# Shaping a nanobody against a DUF4878 domain

The binder covers a patch of short strand segments and neighboring loops on a DUF4878 domain-containing protein from Bacillales. This surface offers a tyrosine, a leucine, a pair of prolines and several polar and charged side chains. The binder is a 117-residue nanobody.

Target sequence: MKRLVTVLLGTIWLAGCGSSGPAVEELDRVPREVEEAIETEHSLQMIDNGTASYLVFRTYLSVKPEFETRGSTLIIDLKEAPPKSDQIKTHVYKVETDWKLDTIETRINGEPAPFAVITSI

Starting nanobody: QVQLQESGGGLVEAGGSLRLSCLGSGLVYSIKYYGWFRQAPGKEREFVASIEAERDDTNYADSVKGRFTISRDNAKNTVYLQMSSLKPEDTAVYYCAGFPDALWDVWGQGTQVTVSS

The two are predicted to dock like this:
């Protein structure tokens, strides 16, 4: 069956107070509570713990993330490239919420990609 | 459904060359990336090379860079692995894989390559 791309535009409102610019970091070690909340049937998921947002991207493919701020929107563009592994890798990007952002927009290869699920923990 | 079938394996002396083929059938236009992987006896399967189906973007394992070339013939729905300067360490079953999506894969049954010294 062909992949159906359902465009569900998910908007995550981030609020930061008196903060420097957003820090986005790919984690080598994922906090246990975040790891337990990952739903493995979804490639793109957001997990929020009240102090940070965790963008979770699961894929066979190689990923080169690109980050850009436009006004109060953080754009995270996940550039896919040919695989280097026969196993799904779980990429977790931590976004600090102390920046005054209204929106995180996620893209895959430049195209808007809504989160399949957004989880508060 | 998509099926992949490898061919072109065999016995070759060290320093020799082989060309592996991976023929796709079925819904092959859904595959965005192809890869070659190999598994030697008693070892885990390892990455060899990969290619984007519609473009020239490729990746190679360090151990094969400069010796192996992955390529695709769109008209024949075939992915190739040209192997040159073969070493005994290249002995393995070679598998073709297709990746239609971030979370899906399809695999061939494998073809044996044996490099004698």
């Amino acid at each position: 069956m062909k992949r159906l791309v359902t465009v569900l535009l998910g908007t995550i409102w981030l609020a930061g107070c008196g903060s420097s610019g957003p820090a986005v970091e790919e984690l080598d070690r994922v906090p246990r509570e975040v790891e337990e909340a990952i739903e493995t049937e979804h490639s793109l998921q957001m997990i929020d713990n009240g102090t940070a947002s965790y963008l979770v991207f699961r894929t066979y493919l190689s990923v080169k993330p690109e980050f850009e701020t436009r006004g109060s929107t953080l754009i995270i563009d996940l550039k896919e490239a040919p695989p280097k592994s026969d196993q799904i890798k779980t990429h977790v990007y931590k976004v600090e919420t102390d920046w005054k952002l209204d929106t995180i927009e996620t893209r895959i290869n430049g195209e808007p990609a809504p989160f399949a699920v957004i989880t508060s923990i | 459904q998509v099926q992949l079938q490898e061919s072109g394996g065999g016995l070759v002396e060290a320093g020799g060359s082989l060309r592996l083929s991976c023929l796709g059938s079925g819904l092959v236009y859904s595959i965005k990336y192809y890869g070659w992987f190999r598994q030697a006896p008693g070892k885990e399967r390892e990455f060899v090379a990969s290619i984007e189906a519609e473009r020239d973007d490729t990746n190679y394992a360090d151990s094969v860079k400069g010796r192996f070339t992955i390529s695709r013939d769109n008209a024949k729905n075939t992915v190739y692995l040209q192997m040159s300067s073969l070493k005994p360490e290249d002995t393995a079953v070679y598998y073709c894989a297709g990746f239609p999506d971030a979370l899906w894969d399809v695999w061939g049954q494998g073809t044996q390559v044996t490099v004698s010294s």

Numbering runs sequentially along each chain and follows no antibody scheme. All structures and outcomes here are computed predictions, plausible but untested by experiment.

At the start, the nanobody's CDR3 lies against the target around Tyr60, while CDR1, CDR2 and several framework residues meet the target stretch from Ala81 to Asp86. Each round mutates the running best and is compared with it.

## Round 1: position 50

Arginine in place of Ser50, in CDR2, gives a large predicted loss. The serine rests against target Pro82 and Pro83 and hydrogen-bonds to the backbone of Pro83. With arginine, no reliable pose emerges, probably because a long, charged side chain cannot fit where a small hydroxyl does.

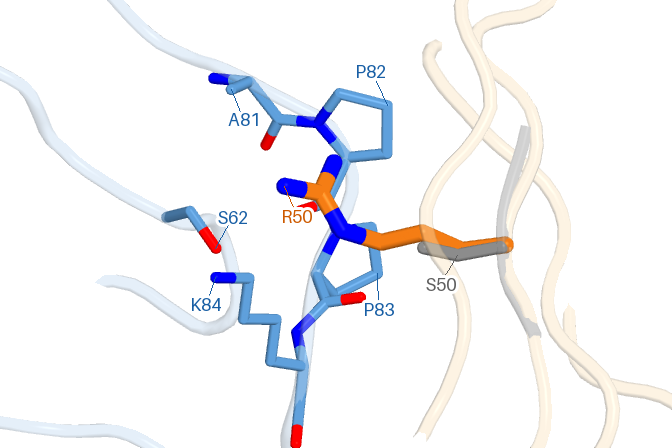
Arginine in place of Ser50, laid onto the earlier pose near target Pro82 and Pro83, with the old side chain gray, the new one orange and target residues blue. Dashes in these pictures mark polar contacts in a single prediction; the description keeps to bonds found in a majority of the models.

## Round 2: position 59

Phenylalanine in place of Asn59, also in CDR2, is computed to be strongly unfavorable. The asparagine hydrogen-bonds to the backbone of target Pro82 and lies against Lys84. A phenyl ring cannot make that bond, which may be why the binding arrangement becomes uncertain.

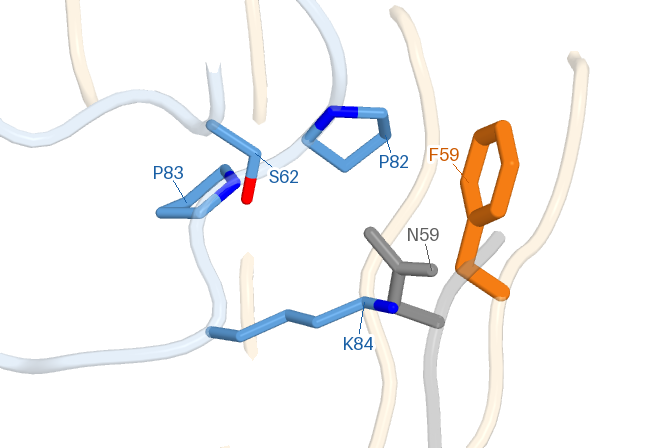
Phenylalanine in place of Asn59, with target Ser62, Pro82, Pro83 and Lys84.

## Round 3: position 103

With phenylalanine in place of Leu103, in CDR3, the nanobody is a far poorer predicted binder. The leucine nestles among target His42, Ser43, Arg58 and Ile88. The variant has no dependable pose, suggesting that a rigid ring fits poorly despite being hydrophobic too.

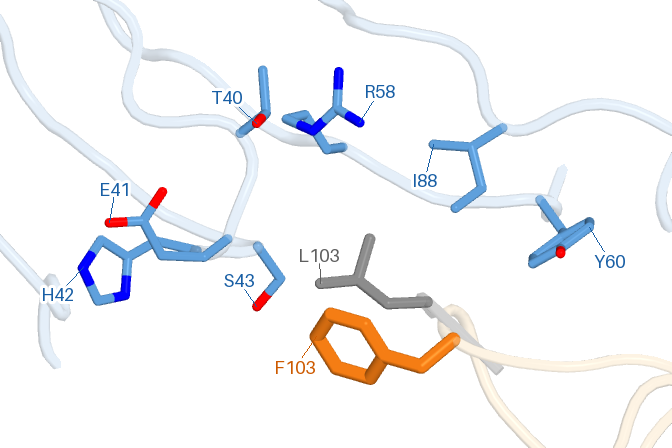
Phenylalanine in place of Leu103, with target His42, Ser43, Arg58 and Ile88.

## Round 4: position 103

Valine in place of Leu103 is predicted to be severely damaging, and the complex is left unresolved. Valine is shorter and branches nearer the backbone, so it may fall short of target His42 and Ile88. Shape appears to matter as well as hydrophobicity.

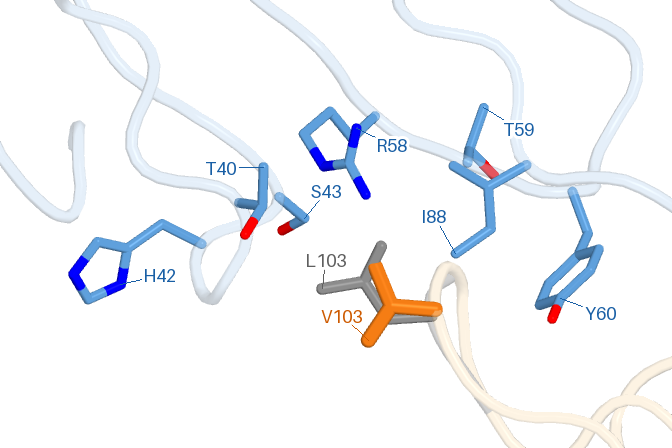
Valine in place of Leu103, with target His42, Ser43, Arg58 and Ile88.

## Round 5: position 103

Arginine in place of Leu103 brings a large predicted loss. No trustworthy pose remains to inspect, but the mutation would put a positive charge near target Arg58 and remove the leucine's nonpolar packing against Ile88.

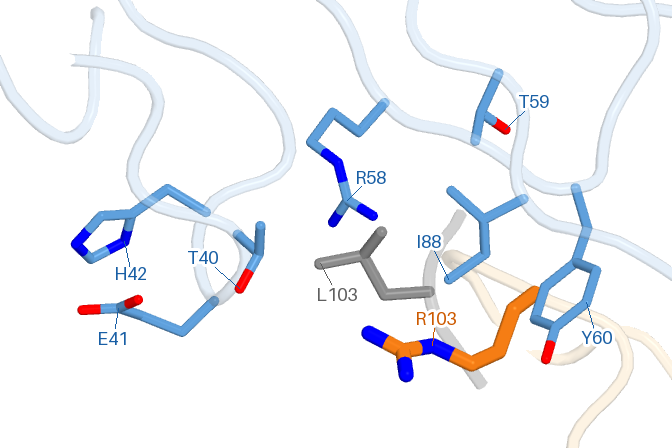
Arginine in place of Leu103, laid onto the earlier pose near target His42, Arg58 and Ile88.

## Round 6: position 52

Asparagine in place of Glu52, in CDR2, yields a predicted gain and enters the running best. Both side chains only graze target Pro82, so the contacts do not explain the gain. Shedding a charge beside a nonpolar ring is one possibility.

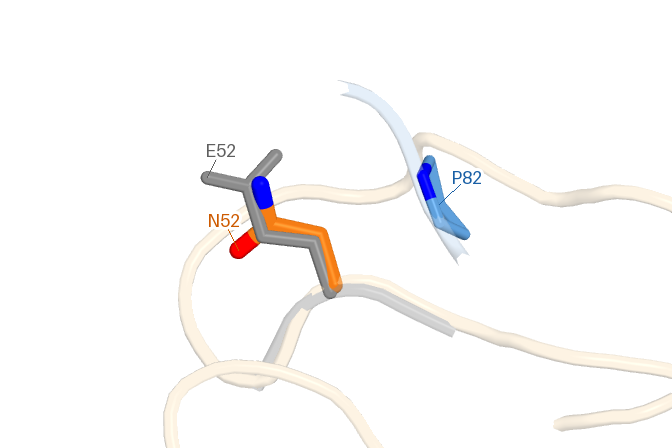
Asparagine in place of Glu52, with target Pro82.

## Round 7: position 102

Aspartate in place of Ala102, in CDR3, is computed to be highly unfavorable. The alanine sits against target Thr59 and shares a backbone-to-backbone hydrogen bond with Tyr60. In this sequence background, the variant cannot be placed with confidence, so the cause is unclear.

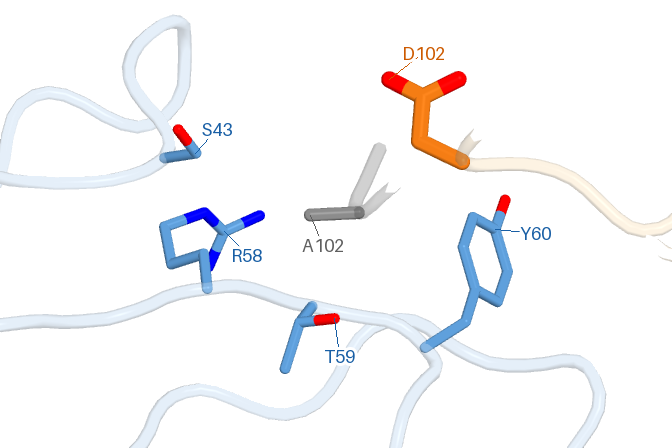
Aspartate in place of Ala102, with target Ser43, Arg58, Thr59 and Tyr60.

## Round 8: position 103

Lysine in place of Leu103 makes a much poorer predicted binder. The pose shifts, and the lysine lies against target Asp86, having given up the leucine's site. Nanobody Asn59 gains a hydrogen bond to target Ser62, and Trp104 meets target Pro83. Meanwhile, nanobody Tyr33, Phe47 and Ser50 lose packing against target Ala81, Pro83 and Pro82, respectively. The new contacts evidently do not compensate.

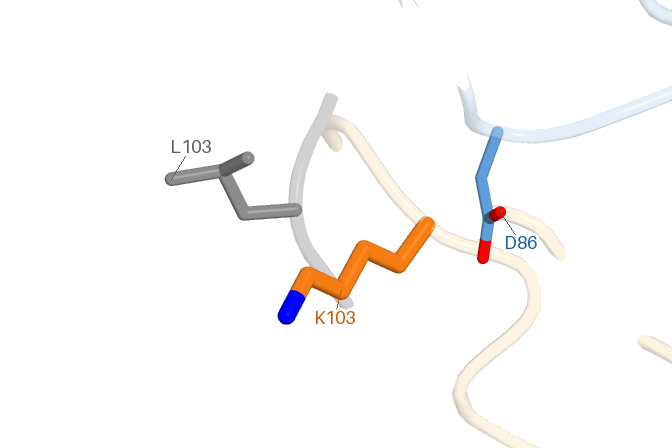
Lysine in place of Leu103, with the old binder laid onto the new pose beside target Asp86.

## Round 9: position 51

Threonine in place of Ile51, in CDR2, is predicted to be advantageous and joins Asn52 in the running best. Either residue merely brushes target Pro82. The contacts offer no explanation, though an indirect effect on the loop's shape is conceivable.

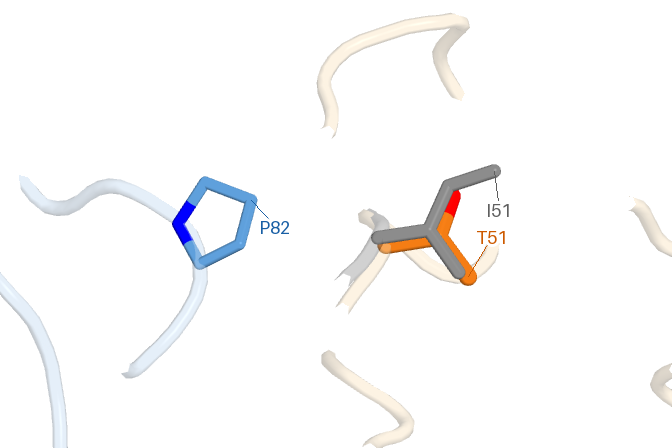
Threonine in place of Ile51, with target Pro82.

## Round 10: position 102

Aspartate in place of Ala102, now alongside Thr51, is computed to be favorable and is carried forward. It keeps the backbone bond to target Tyr60 and the packing against Thr59, adds a hydrogen bond to Thr59, and reaches Ser43 and Phe57. These additions plausibly outweigh the nearby like charge of target Glu80.

Only position 51 distinguishes this variant from that of round 7. The contacts do not explain the reversal, so treat the benefit as dependent on context.

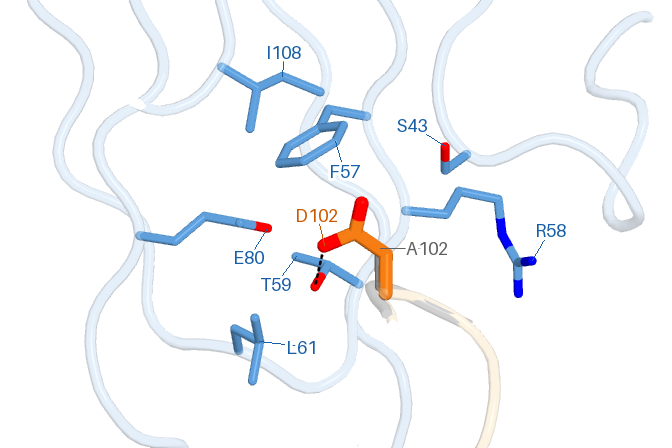
Aspartate in place of Ala102, with target Ser43, Phe57, Thr59 and Glu80.

## Round 11: position 104

Asparagine in place of Trp104, in CDR3, causes a large predicted loss, with no settled pose. The tryptophan has only slight contact with target Tyr60, too little to account for this. Its bulky ring may instead support the shape of CDR3.

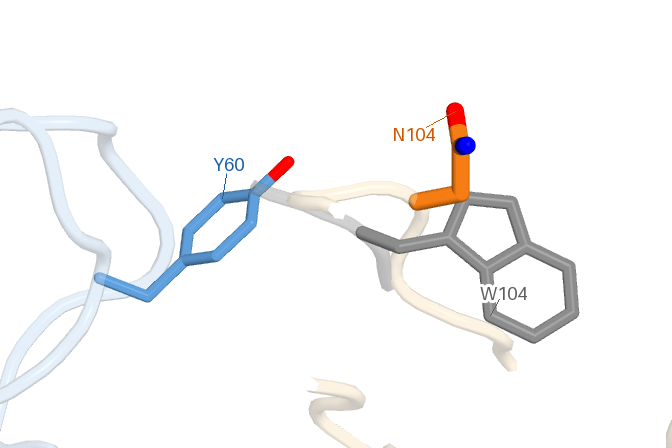
Asparagine in place of Trp104, with target Tyr60.

## Round 12: position 33

Valine in place of Tyr33, in CDR1, is predicted to be very damaging. The tyrosine spreads across target Leu61, Ala81, Pro82 and Pro83, a nonpolar surface well suited to an aromatic ring. Valine probably cannot span it, and no convincing complex forms.

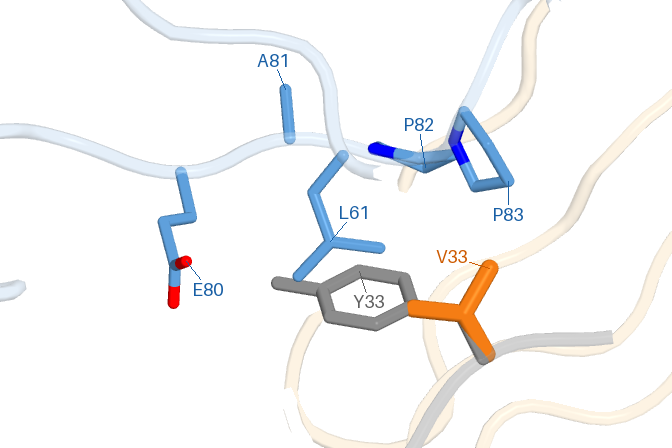
Valine in place of Tyr33, laid onto the earlier pose near target Leu61, Ala81, Pro82 and Pro83.

## Round 13: positions 33 and 103

Threonine in place of Tyr33, together with tryptophan in place of Leu103, gives a far poorer predicted binder. Its pose is undetermined. Threonine may cover too little of the target's prolines, and tryptophan may crowd the site by target His42 and Ile88, but their effects cannot be separated.

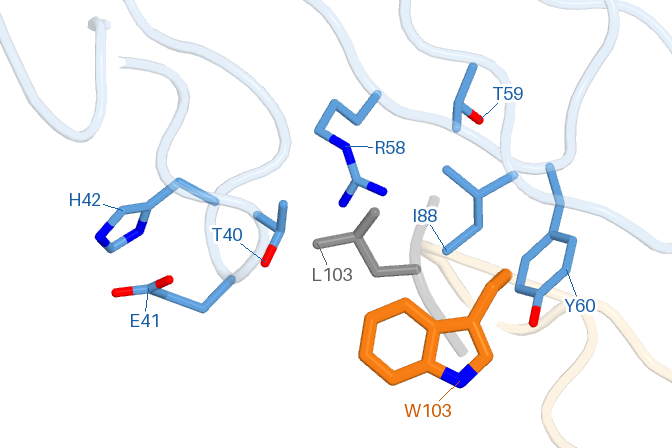
Tryptophan in place of Leu103, laid onto the earlier pose near target His42, Arg58 and Ile88.

## Round 14: positions 29 and 105

Serine in place of Tyr29, in CDR1, and serine in place of Asp105, in CDR3, together produce a predicted gain. Both enter the running best. Position 29 has no lasting target contact before or after. Ser105, like the aspartate, touches and hydrogen-bonds to target Tyr60, so that bond needs no charge. The contacts leave the gain unexplained, and neither mutation can be credited alone.

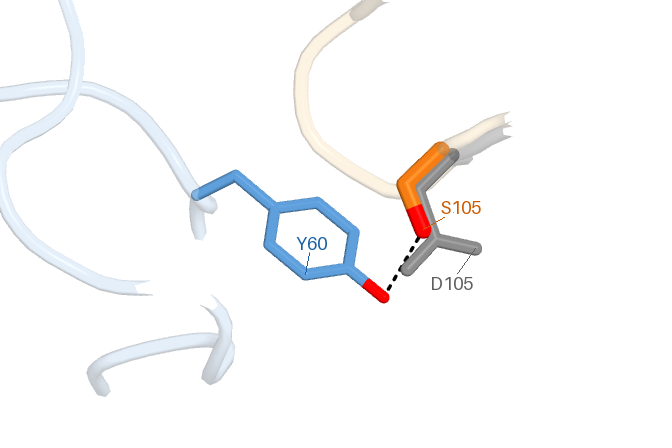
Serine in place of Asp105, with target Tyr60.

## Round 15: position 54

Serine in place of Glu54, in CDR2, is predicted to be tolerated, with essentially no change. Neither residue consistently touches the target. Nanobody Phe99 picks up contact with target Leu61 without evident benefit, and the running best keeps Glu54.

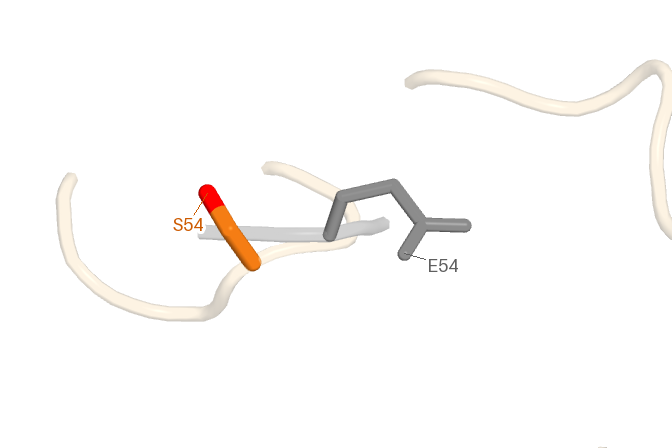
Serine in place of Glu54, with no target residue close enough to draw.

## Round 16: positions 33 and 103

Phenylalanine in place of Tyr33, with tyrosine in place of Leu103, is computed to be strongly unfavorable. Phe33 preserves the tyrosine's packing. Tyr103 touches target Ser43 and hydrogen-bonds to its backbone, but lacks the leucine's contacts with His42, Arg58 and Ile88.

Nanobody Phe47 gains contact with target Pro83, while Asp102 loses target Ser43 and Phe57, and Ser105 loses its bond to target Tyr60. This pattern suggests a disturbed CDR3, although neither mutation is tested alone.

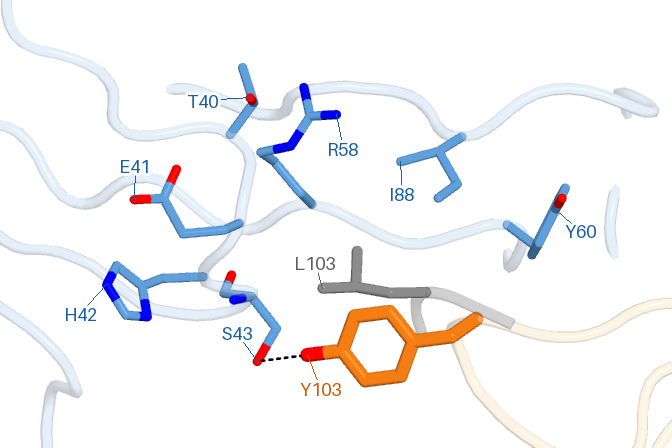
Tyrosine in place of Leu103, with target His42, Ser43, Arg58 and Ile88.

## Round 17: position 33

A large predicted loss follows from arginine in place of Tyr33, and the pose is again unreliable. Arginine has length, but its flexible, charged side chain is probably a poor substitute for a ring over target Leu61 and the prolines.

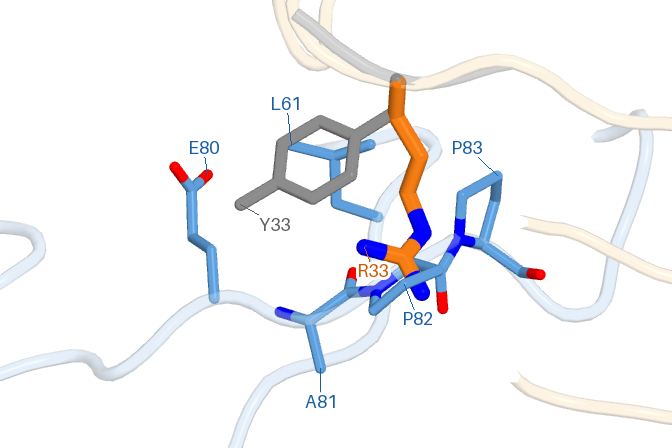
Arginine in place of Tyr33, laid onto the earlier pose near target Leu61, Ala81, Pro82 and Pro83.

## Round 18: positions 59 and 99

Alanine in place of Asn59, combined with proline in place of Phe99 in CDR3, is predicted to be severely damaging. No credible pose results. Alanine cannot make the side-chain bond to the backbone of target Pro82, while proline removes the aromatic ring that lies against target Tyr60 and Pro83 and may reshape the loop. Either or both could be responsible.

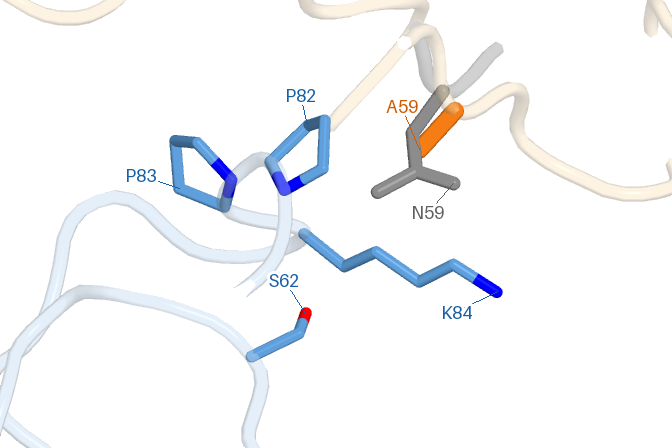
Alanine in place of Asn59, with target Ser62, Pro82, Pro83 and Lys84.

## The resulting design

The best design overall comes from round 14 and carries Ser29, Thr51, Asn52, Asp102 and Ser105. It is a far better predicted binder than the start, with a confidently modelled interface.

Final nanobody: QVQLQESGGGLVEAGGSLRLSCLGSGLVSSIKYYGWFRQAPGKEREFVASTNAERDDTNYADSVKGRFTISRDNAKNTVYLQMSSLKPEDTAVYYCAGFPDDLWSVWGQGTQVTVSS

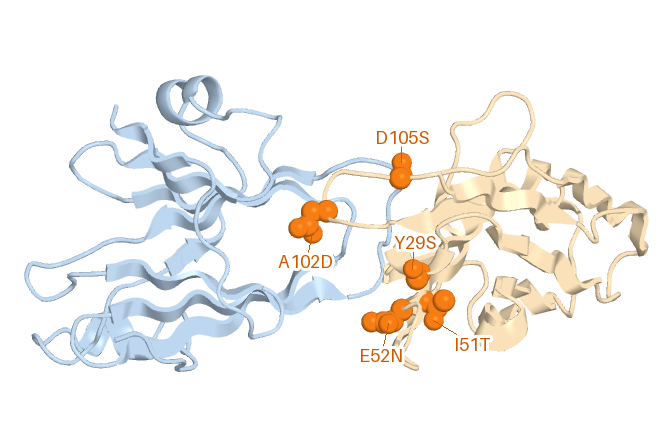
The final complex, with the target pale blue, the binder pale orange and side chains that differ from the start as orange spheres.

## What this target wants

The predictions favor an aromatic ring at nanobody position 33, over target Leu61 and the prolines, and leucine at 103, among target His42, Ser43, Arg58 and Ile88. Compact polar residues, Ser50 and Asn59, suit the backbone of the target's proline loop. Around target Tyr60, the favored nanobody residues are Phe99, Trp104 and a hydrogen-bonding partner at 105, with aspartate at 102 advantageous only once Thr51 is present. Thr51 and Asn52 are favored despite minimal contact.

The framework contributes too, although it is never varied: Arg45 forms a salt bridge with target Asp86, and Phe37, Phe47 and Trp107 lie along target Lys84 to Asp86.

The predictions argue against bulky residues at nanobody positions 50 and 59, small or positively charged ones at 33, removing the ring at 104, and shorter, aromatic or positively charged replacements for Leu103.